Biochemist: Which surface does this antibody Fv cover on the bacterial molybdopterin synthase sulfur carrier subunit?

The target is MTRVAFLIPAALRPLAEGRSRLHVDVPRGSPSLGEALDALWALYPGIRDRVLTEQGEVRPHVNVFVGTESSRWSGGLATPVPEGAEISILPAVSGG

The starting Fv is VH: QVQLQESGPGLVKPSETLSLTCTVSGFSITGYEWHWVRQAPGKGLEWLGVIDPSGAANYNTPFTSRLTISVDTSKNQFSLKLSSVTAADTAVYYCARGDLDGNYHWGQGTLVTVSS VL: EIVLTQSPDFQSVTPKEKVTITCRASQSIYDDLHWYQQKPDQSPKLLIKHASELQSGIPSRFSGSGSGTDFTLTINSLEAEDAATYYCQQGNKYPFTFGQGTKLEIK

A model of the two together, with the target as the first chain:
């Protein structure tokens, strides 16, 4: 089990019971970001389509951070997620 | 290091709109969520609302009809407009960055007085 | 909305004493409770985040504990400079909310 916190932006709050932070236990000892997100969708399925394409890739206009590092530059869905990590889901703006 | 500076008129007449801008230095605003908090003289802290980089905002319940928070990415600024103000809106207004690890960075605060 | 209730509202304390301030949330906020110190005419200063994480530059006499709904800020040996108003704040669920504040004064 790896305990993580997902930080949910204002745009997605209605799909997350109005919560800005979701505490999730990932049933993996050393999960990837993809595995951590799978645990999130199991609890909050409405968020998945806002973050991932039908092909299972993070949408171009969405940034997912593990800690302070964008997953786009650290291995995408393969990014390692340590115990106690904070995972932020933020929309990307133009030029960002 | 992040620097946040509130700016705007220090005096606003009743029934008018209070308008403030937060200028962010040292960081792009596109990676974070940005908050407004106020404190009436001698009173506690009151969270007003937040805006994310997409421009989606969430407001504290008492302010949903009067408060607008907006972002201008080209100027690295976000702003607050509070309409139909009364003396009860007199407060120090703080802007703040919501950190990804739950740490909050506060601006210096600016006093806005609502008076005739 | 999640209401945070601090106790006490005010406390006059002697230097070197142990001070305990409590914060109760109206529903579970896990460990998403933060403590701030505010001195007159200053911005709030973060002391402790996530219930127990002491921030860099904050003296070790400050500590925090709790989870769920009941949280405590402790000052183990009060210094004169600790005279201030203390606020808890929850970051779990919008709208974010603050406790009403606890004012500490030196006897």
């Amino acid at each position: 089990m790896t305990r993580v916190a997902f930080l949910i932006p204002a745009a997605l709050r209605p799909l997350a019971e109005g919560r800005s932070r979701l505490h999730v236990d990932v049933p993996r000892g050393s999960p990837s970001l993809g595995e951590a997100l799978d645990a999130l969708w199991a609890l909050y399925p409405g968020i998945r389509d806002r973050v991932l394409t039908e092909q299972g890739e993070v949408r171009p206009h969405v940034n997912v951070f593990v800690g302070t590092e964008s997953s786009r530059w650290s291995g995408g869905l393969a990014t390692p997620v340590p115990e106690g990590a904070e995972i932020s889901i933020l929309p990307a703006v133009s030029g960002g | 290091q992040v620097q946040l500076q509130e700016s705007g008129p220090g005096l606003v007449k009743p029934s008018e709109t209070l308008s403030l801008t937060c200028t962010v230095s040292g960081f792009s605003i596109t990676g974070y969520e940005w908050h407004w908090v106020r404190q009436a003289p001698g009173k506690g802290l009151e969270w007003l609302g937040v805006i994310d980089p997409s421009g989606a905002a969430n407001y504290n319940t008492p302010f949903t009809s009067r408060l607008t928070i907006s972002v201008d990415t080209s100027k690295n600024q976000f702003s607050l407009k509070l309409s139909s103000v009364t003396a009860a809106d007199t407060a120090v207004y703080y802007c703040a960055r919501g950190d990804l690890d739950g740490n909050y960075h506060w601006g210096q605060g600016t006093l806005v007085t609502v008076s005739s | 909305e999640i209401v945070l209730t601090q106790s006490p509202d005010f406390q006059s304390v002697t230097p070197k004493e142990k001070v305990t301030i409590t914060c109760r949330a109206s529903q579970s906020i896990y460990d998403d409770l933060h403590w701030y110190q505010q001195k007159p005419d200053q911005s709030p200063k973060l002391l402790i985040k996530h219930a127990s994480e002491l921030q860099s530059g904050i003296p070790s006499r400050f500590s925090g504990s709790g989870s769920g709904t009941d949280f405590t800020l402790t000052i183990n040996s009060l210094e004169a400079e600790d005279a201030a108003t203390y606020y808890c704040q929850q970051g779990n669920k919008y709208p974010f909310t603050f406790g009403q504040g606890t004012k500490l004064e030196i006897k």

Structural biologist: It covers a short helix, the following loop and neighboring strands. Every structure and effect here is a prediction, with no binding measurements behind it. Numbering is sequential along each chain.

Biochemist: What does light-chain Tyr94Arg do?

Structural biologist: Predicted affinity decreases sharply. The CDR-L3 tyrosine rests against target Ala10, Arg13 and Ser20. The variant cannot be placed reliably, so repulsion from Arg13 is only an inference.

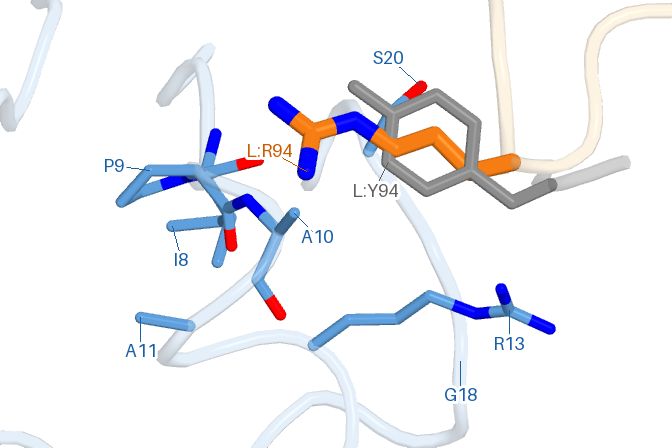
Light-chain Tyr94Arg overlaid on the earlier pose near target Arg13, with the old side chain gray, the new one orange and target residues blue. Throughout, dashed lines are the polar contacts of just the one model drawn; only those that persist from model to model count as bonds in the text.

Biochemist: And light-chain Tyr94Asp?

Structural biologist: Predicted affinity increases, making this the running best. Aspartate trades the ring's packing for a salt bridge with target Arg13 and keeps the backbone hydrogen bond to Gly18. Together, these substitutions suggest that negative charge suits the site.

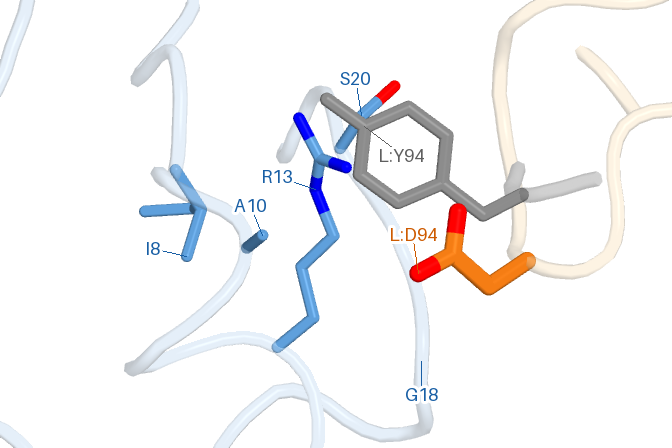
Light-chain Tyr94Asp beside target Arg13 and Gly18.

Biochemist: What about light-chain Asn92Gly?

Structural biologist: It is predicted to be neutral and is not kept. Side-chain hydrogen bonds to target Arg19 and Arg21 disappear, but glycine's backbone bonds to Ser20 and Arg21, which may suffice.

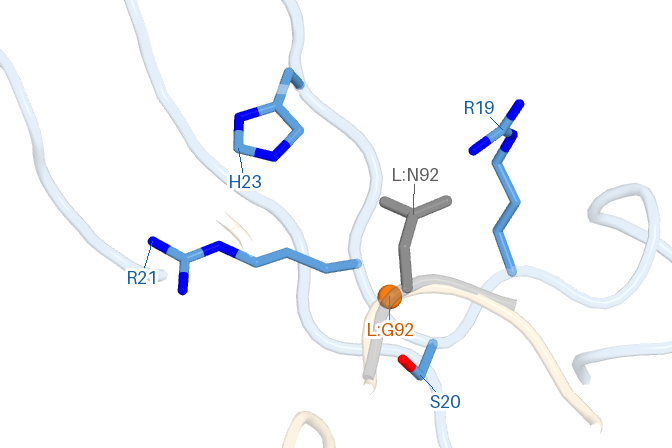
Light-chain Asn92Gly with target Arg19, Ser20 and Arg21.

Biochemist: How does heavy-chain Asp101Arg fare in CDR-H3?

Structural biologist: It is predicted to be beneficial and joins the running best. Aspartate only grazes target Arg21 and the similarly negative Glu86. Arginine forms a salt bridge with Glu86 and lies against Leu7, so both charge and reach probably help.

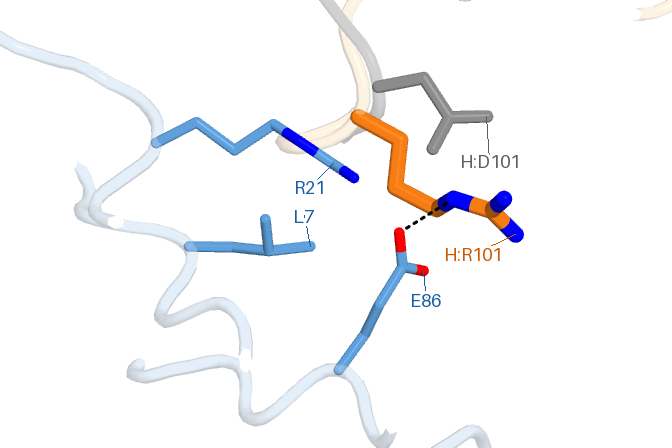
Heavy-chain Asp101Arg near target Leu7, Arg21 and Glu86.

Biochemist: And light-chain Asp32Ile in CDR-L1?

Structural biologist: Predicted affinity decreases, so aspartate stays. Isoleucine still touches target Arg21 but loses the salt bridge to it and the hydrogen bond to His23. Nonpolar contact seems a poor replacement.

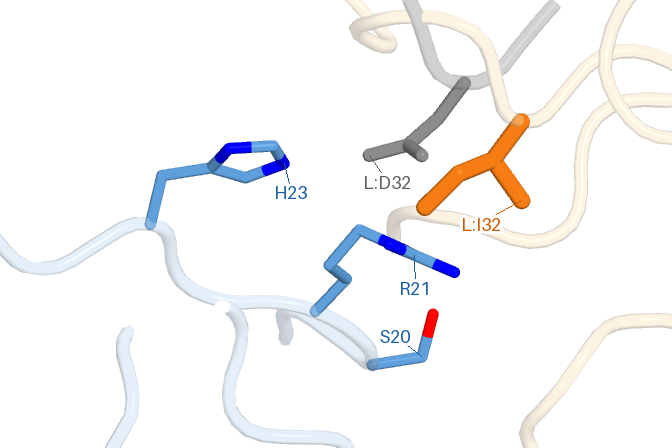
Light-chain Asp32Ile beside target Arg21 and His23.

Biochemist: What of heavy-chain Gly31Leu + Glu33Asp + light-chain Gly91Asp?

Structural biologist: Predicted affinity increases, and all three carry forward. Heavy-chain position 31 still only brushes target Leu90, while position 33 keeps a salt bridge with Arg13 but loses its hydrogen bond to Ala10. Light-chain position 91 retains its backbone bond to target Ser20. These contacts neither explain the gain nor single out a substitution.

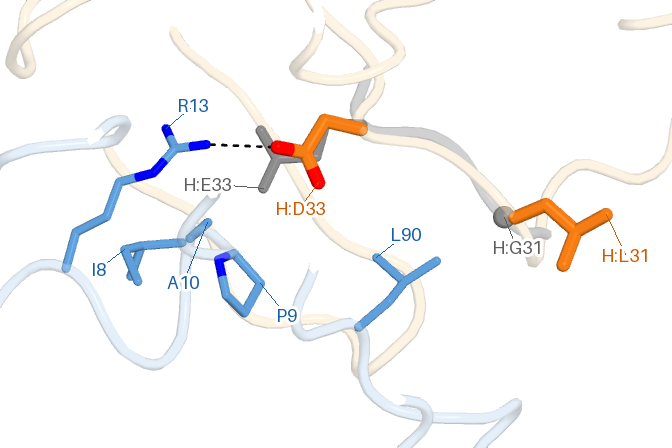
Heavy-chain Gly31Leu + Glu33Asp near target Ala10, Arg13 and Leu90.

Biochemist: And light-chain Gln55Leu + Asn92Leu + Phe96Thr?

Structural biologist: The set is predicted to be strongly deleterious. Leucine at 92 cannot hydrogen-bond to target Arg19 as asparagine does, and threonine loses the ring's contact with Ser20. Position 55 has no consistent contact either way. Heavy-chain contacts with target Pro9 and Ala10 also suffer, so the cost may be spread out.

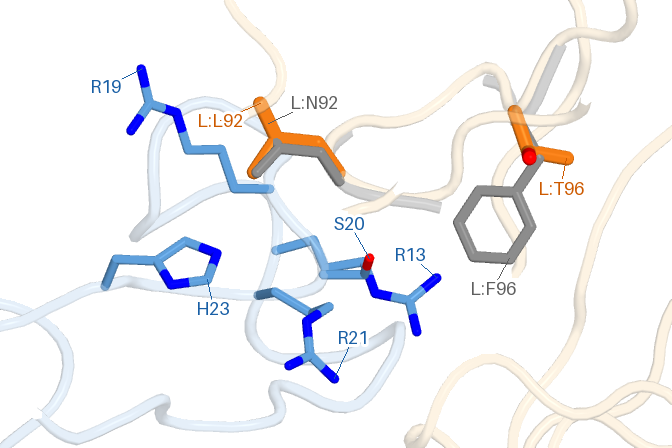
Light-chain Asn92Leu + Phe96Thr with target Arg19, Ser20 and Arg21.

Biochemist: What does light-chain Tyr30Phe do?

Structural biologist: Predicted affinity holds steady, and tyrosine stays. Either ring leans on target His23, suggesting that the hydroxyl adds little.

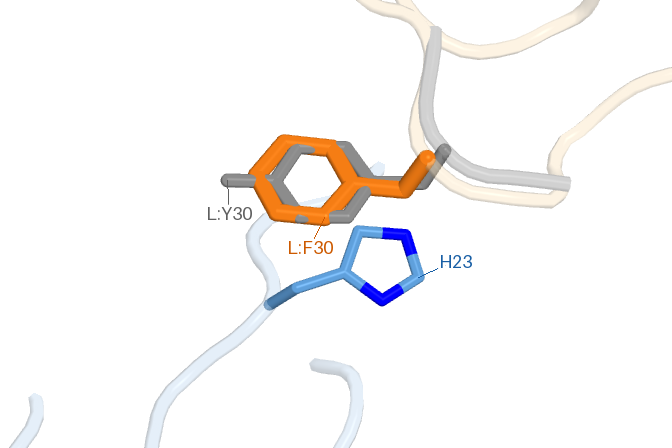
Light-chain Tyr30Phe beside target His23.

Biochemist: How about heavy-chain Asp52Leu + light-chain Asp94Ser + Phe96Ser?

Structural biologist: Predicted affinity decreases greatly, and no dependable binding geometry emerges. In the running best, heavy-chain Asp52 hydrogen-bonds to the backbone of target Ala10 and Ala11, while light-chain Asp94 and Phe96 engage target Arg13 and Ser20, respectively. Losing these side chains together plausibly unseats the Fv, though their shares cannot be separated.

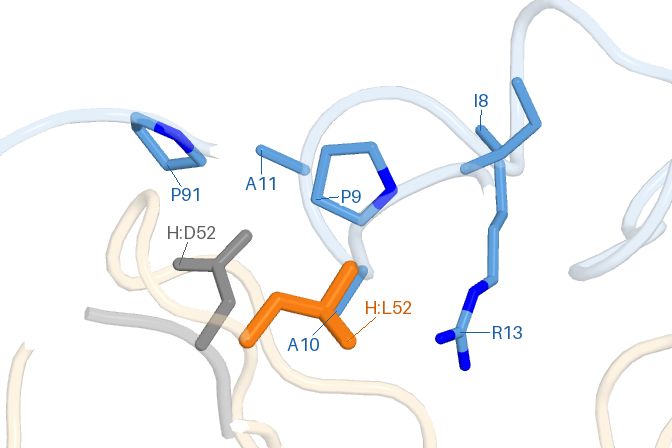
Heavy-chain Asp52Leu overlaid on the earlier pose near target Pro9, Ala10 and Ala11.

Biochemist: And heavy-chain Asp33Glu?

Structural biologist: Predicted affinity increases, so the original glutamate returns to the running best. Longer by one methylene, it regains the hydrogen bond to the target Ala10 backbone while still pairing with Arg13. Heavy-chain Arg101 also gains contacts with target Leu7, Glu86 and Ser88. The earlier combination apparently improves despite its shorter acid.

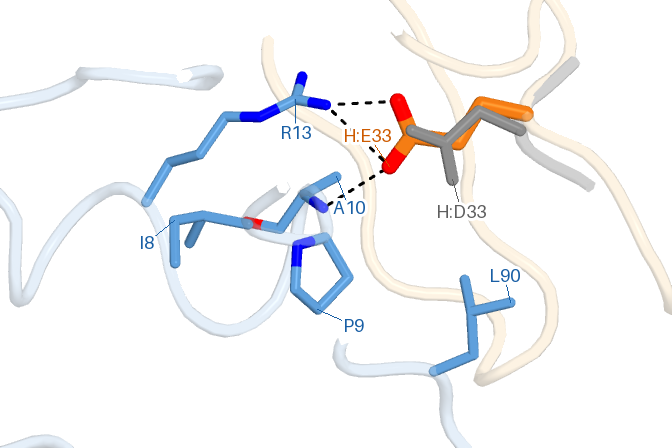
Heavy-chain Asp33Glu beside target Ala10 and Arg13.

Biochemist: What about light-chain Asp31Tyr?

Structural biologist: The prediction is neutral, so it is set aside. Tyrosine settles against target His23, which aspartate scarcely reaches, but added contact need not bring a benefit.

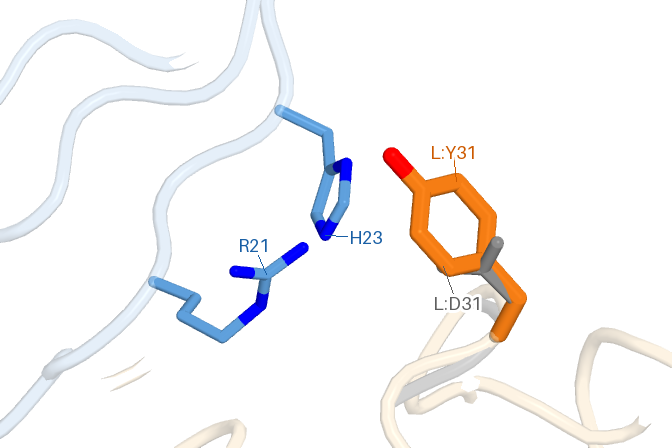
Light-chain Asp31Tyr near target Arg21 and His23.

Biochemist: And heavy-chain Thr30Arg?

Structural biologist: Predicted affinity is essentially unchanged, and threonine remains. Both residues touch target Val93, whose nonpolar side chain offers no partner for a charge.

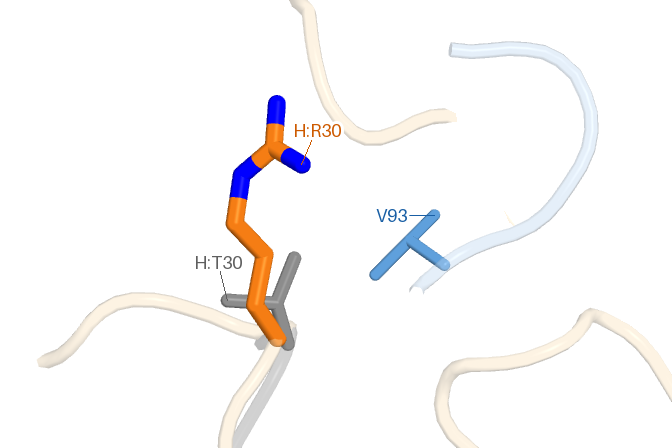
Heavy-chain Thr30Arg beside target Val93.

Biochemist: How does light-chain Lys93His fare?

Structural biologist: It is predicted to be neutral and is not adopted. Histidine relieves the close approach of positive charges at target Arg19 and hydrogen-bonds to the Glu17 backbone. However, light-chain Asn92 loses its bond to that arginine, perhaps offsetting the gain.

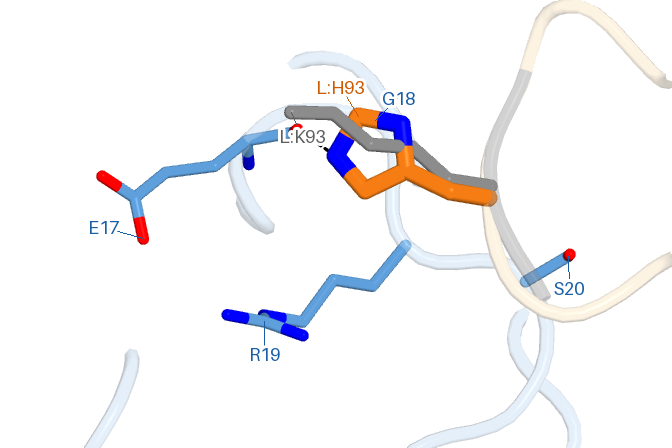
Light-chain Lys93His with target Glu17, Gly18 and Arg19.

Biochemist: What of heavy-chain Arg101Ser + light-chain Tyr30Ser + Asn92Gly?

Structural biologist: There is a large decrease in predicted affinity. Serine at 101 hydrogen-bonds to target Glu86 but gives up the salt bridge, the Leu7 packing and bonds to Gly67 and Ser88. Light-chain Ser30 still meets target His23, while glycine drops the Arg19 bond. Since Asn92Gly alone appears neutral earlier, suspicion falls on losing the arginine, though the missing ring may contribute.

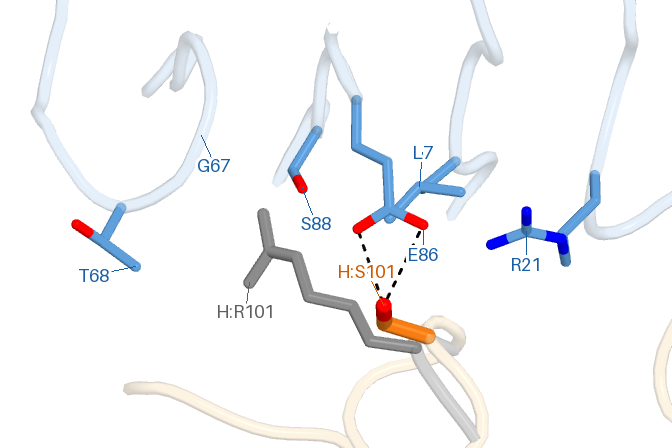
Heavy-chain Arg101Ser among target Leu7, Gly67, Glu86 and Ser88.

Biochemist: And heavy-chain Arg101Ile + light-chain Asn92Gly + Asp94Glu?

Structural biologist: This variant is predicted to be deleterious. Glutamate preserves the salt bridge with target Arg13, and glycine keeps the backbone bonds, but isoleucine hardly reaches target Leu7 or Glu86. The lost arginine network is again a likely cause, though not isolated.

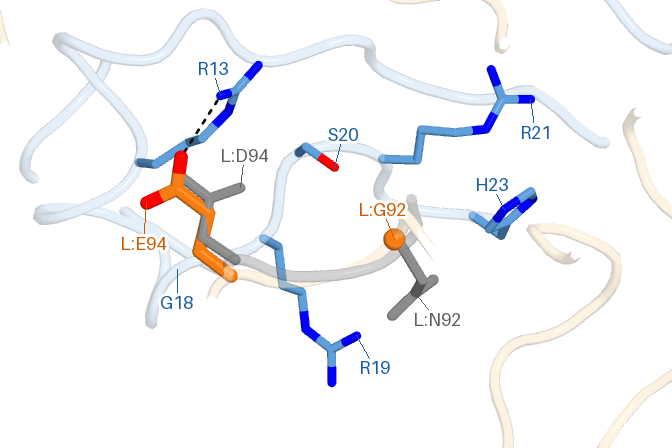
Light-chain Asn92Gly + Asp94Glu near target Arg13, Arg19 and Ser20.

Biochemist: What does light-chain Asp91Ser do?

Structural biologist: Predicted affinity decreases, so aspartate is retained. The backbone bond to target Ser20 survives, but heavy-chain Leu100 loses contacts with target Leu7 and Arg21. Aspartate may help position CDR-H3 or complement this arginine-rich surface.

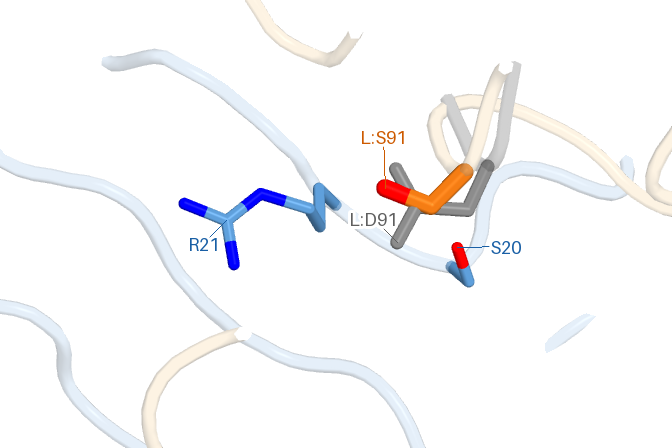
Light-chain Asp91Ser beside target Ser20 and Arg21.

Biochemist: And heavy-chain Thr30Trp + Glu33Asp + light-chain Asp91Trp?

Structural biologist: Predicted affinity decreases steeply. The tryptophans touch target Val93 and Arg21, respectively, but heavy-chain positions 33 and 52 lose their hydrogen bonds to target Ala10, and heavy-chain Leu100 again lets go of target Leu7 and Arg21. Aspartate at 33 is already the poorer option, and replacing the acid at 91 with a bulky ring may compound it.

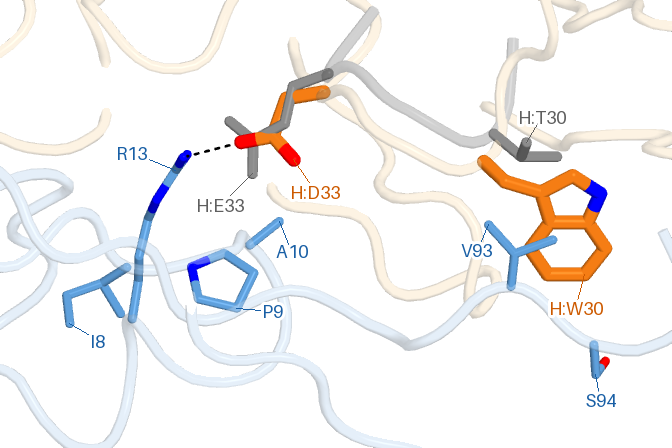
Heavy-chain Thr30Trp + Glu33Asp with target Ala10, Arg13 and Val93.

Biochemist: Which variant is best overall?

Structural biologist: Heavy-chain Gly31Leu + Asp101Arg + light-chain Gly91Asp + Tyr94Asp, whose predicted affinity is far above that of the starting Fv.

Its sequence is VH: QVQLQESGPGLVKPSETLSLTCTVSGFSITLYEWHWVRQAPGKGLEWLGVIDPSGAANYNTPFTSRLTISVDTSKNQFSLKLSSVTAADTAVYYCARGDLRGNYHWGQGTLVTVSS VL: EIVLTQSPDFQSVTPKEKVTITCRASQSIYDDLHWYQQKPDQSPKLLIKHASELQSGIPSRFSGSGSGTDFTLTINSLEAEDAATYYCQQDNKDPFTFGQGTKLEIK

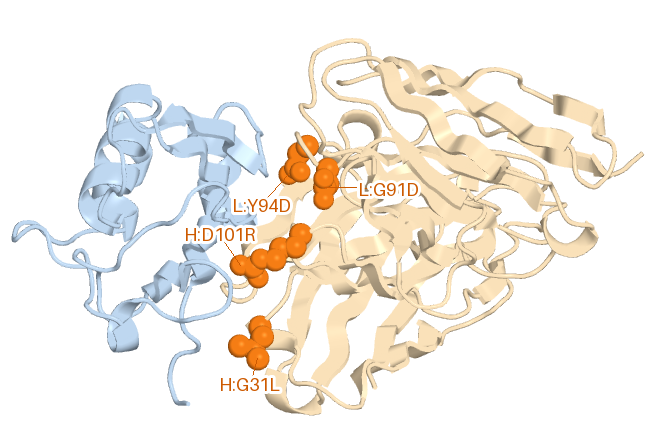
The final complex, with the target pale blue, the binder pale orange and side chains differing from the start as orange spheres.

Biochemist: So what does this target want from a binder?

Structural biologist: The predictions favor complementary charges with suitable reach: light-chain Asp94 and heavy-chain Glu33 for target Arg13, light-chain Asp32 for target Arg21, and heavy-chain Arg101 for target Glu86. They also prefer aspartate to serine at light-chain 91. The favored models keep CDR-L3 backbone bonds along target Gly18 to Arg21, plus heavy-chain Asp52 and light-chain Phe96, although neither residue is varied alone.

Single substitutions at heavy-chain 30 and light-chain 30, 31, 92 and 93 appear tolerated without adding anything. The predictions argue against arginine at light-chain 94, a shorter acid at heavy-chain 33, and trading salt bridges for nonpolar side chains.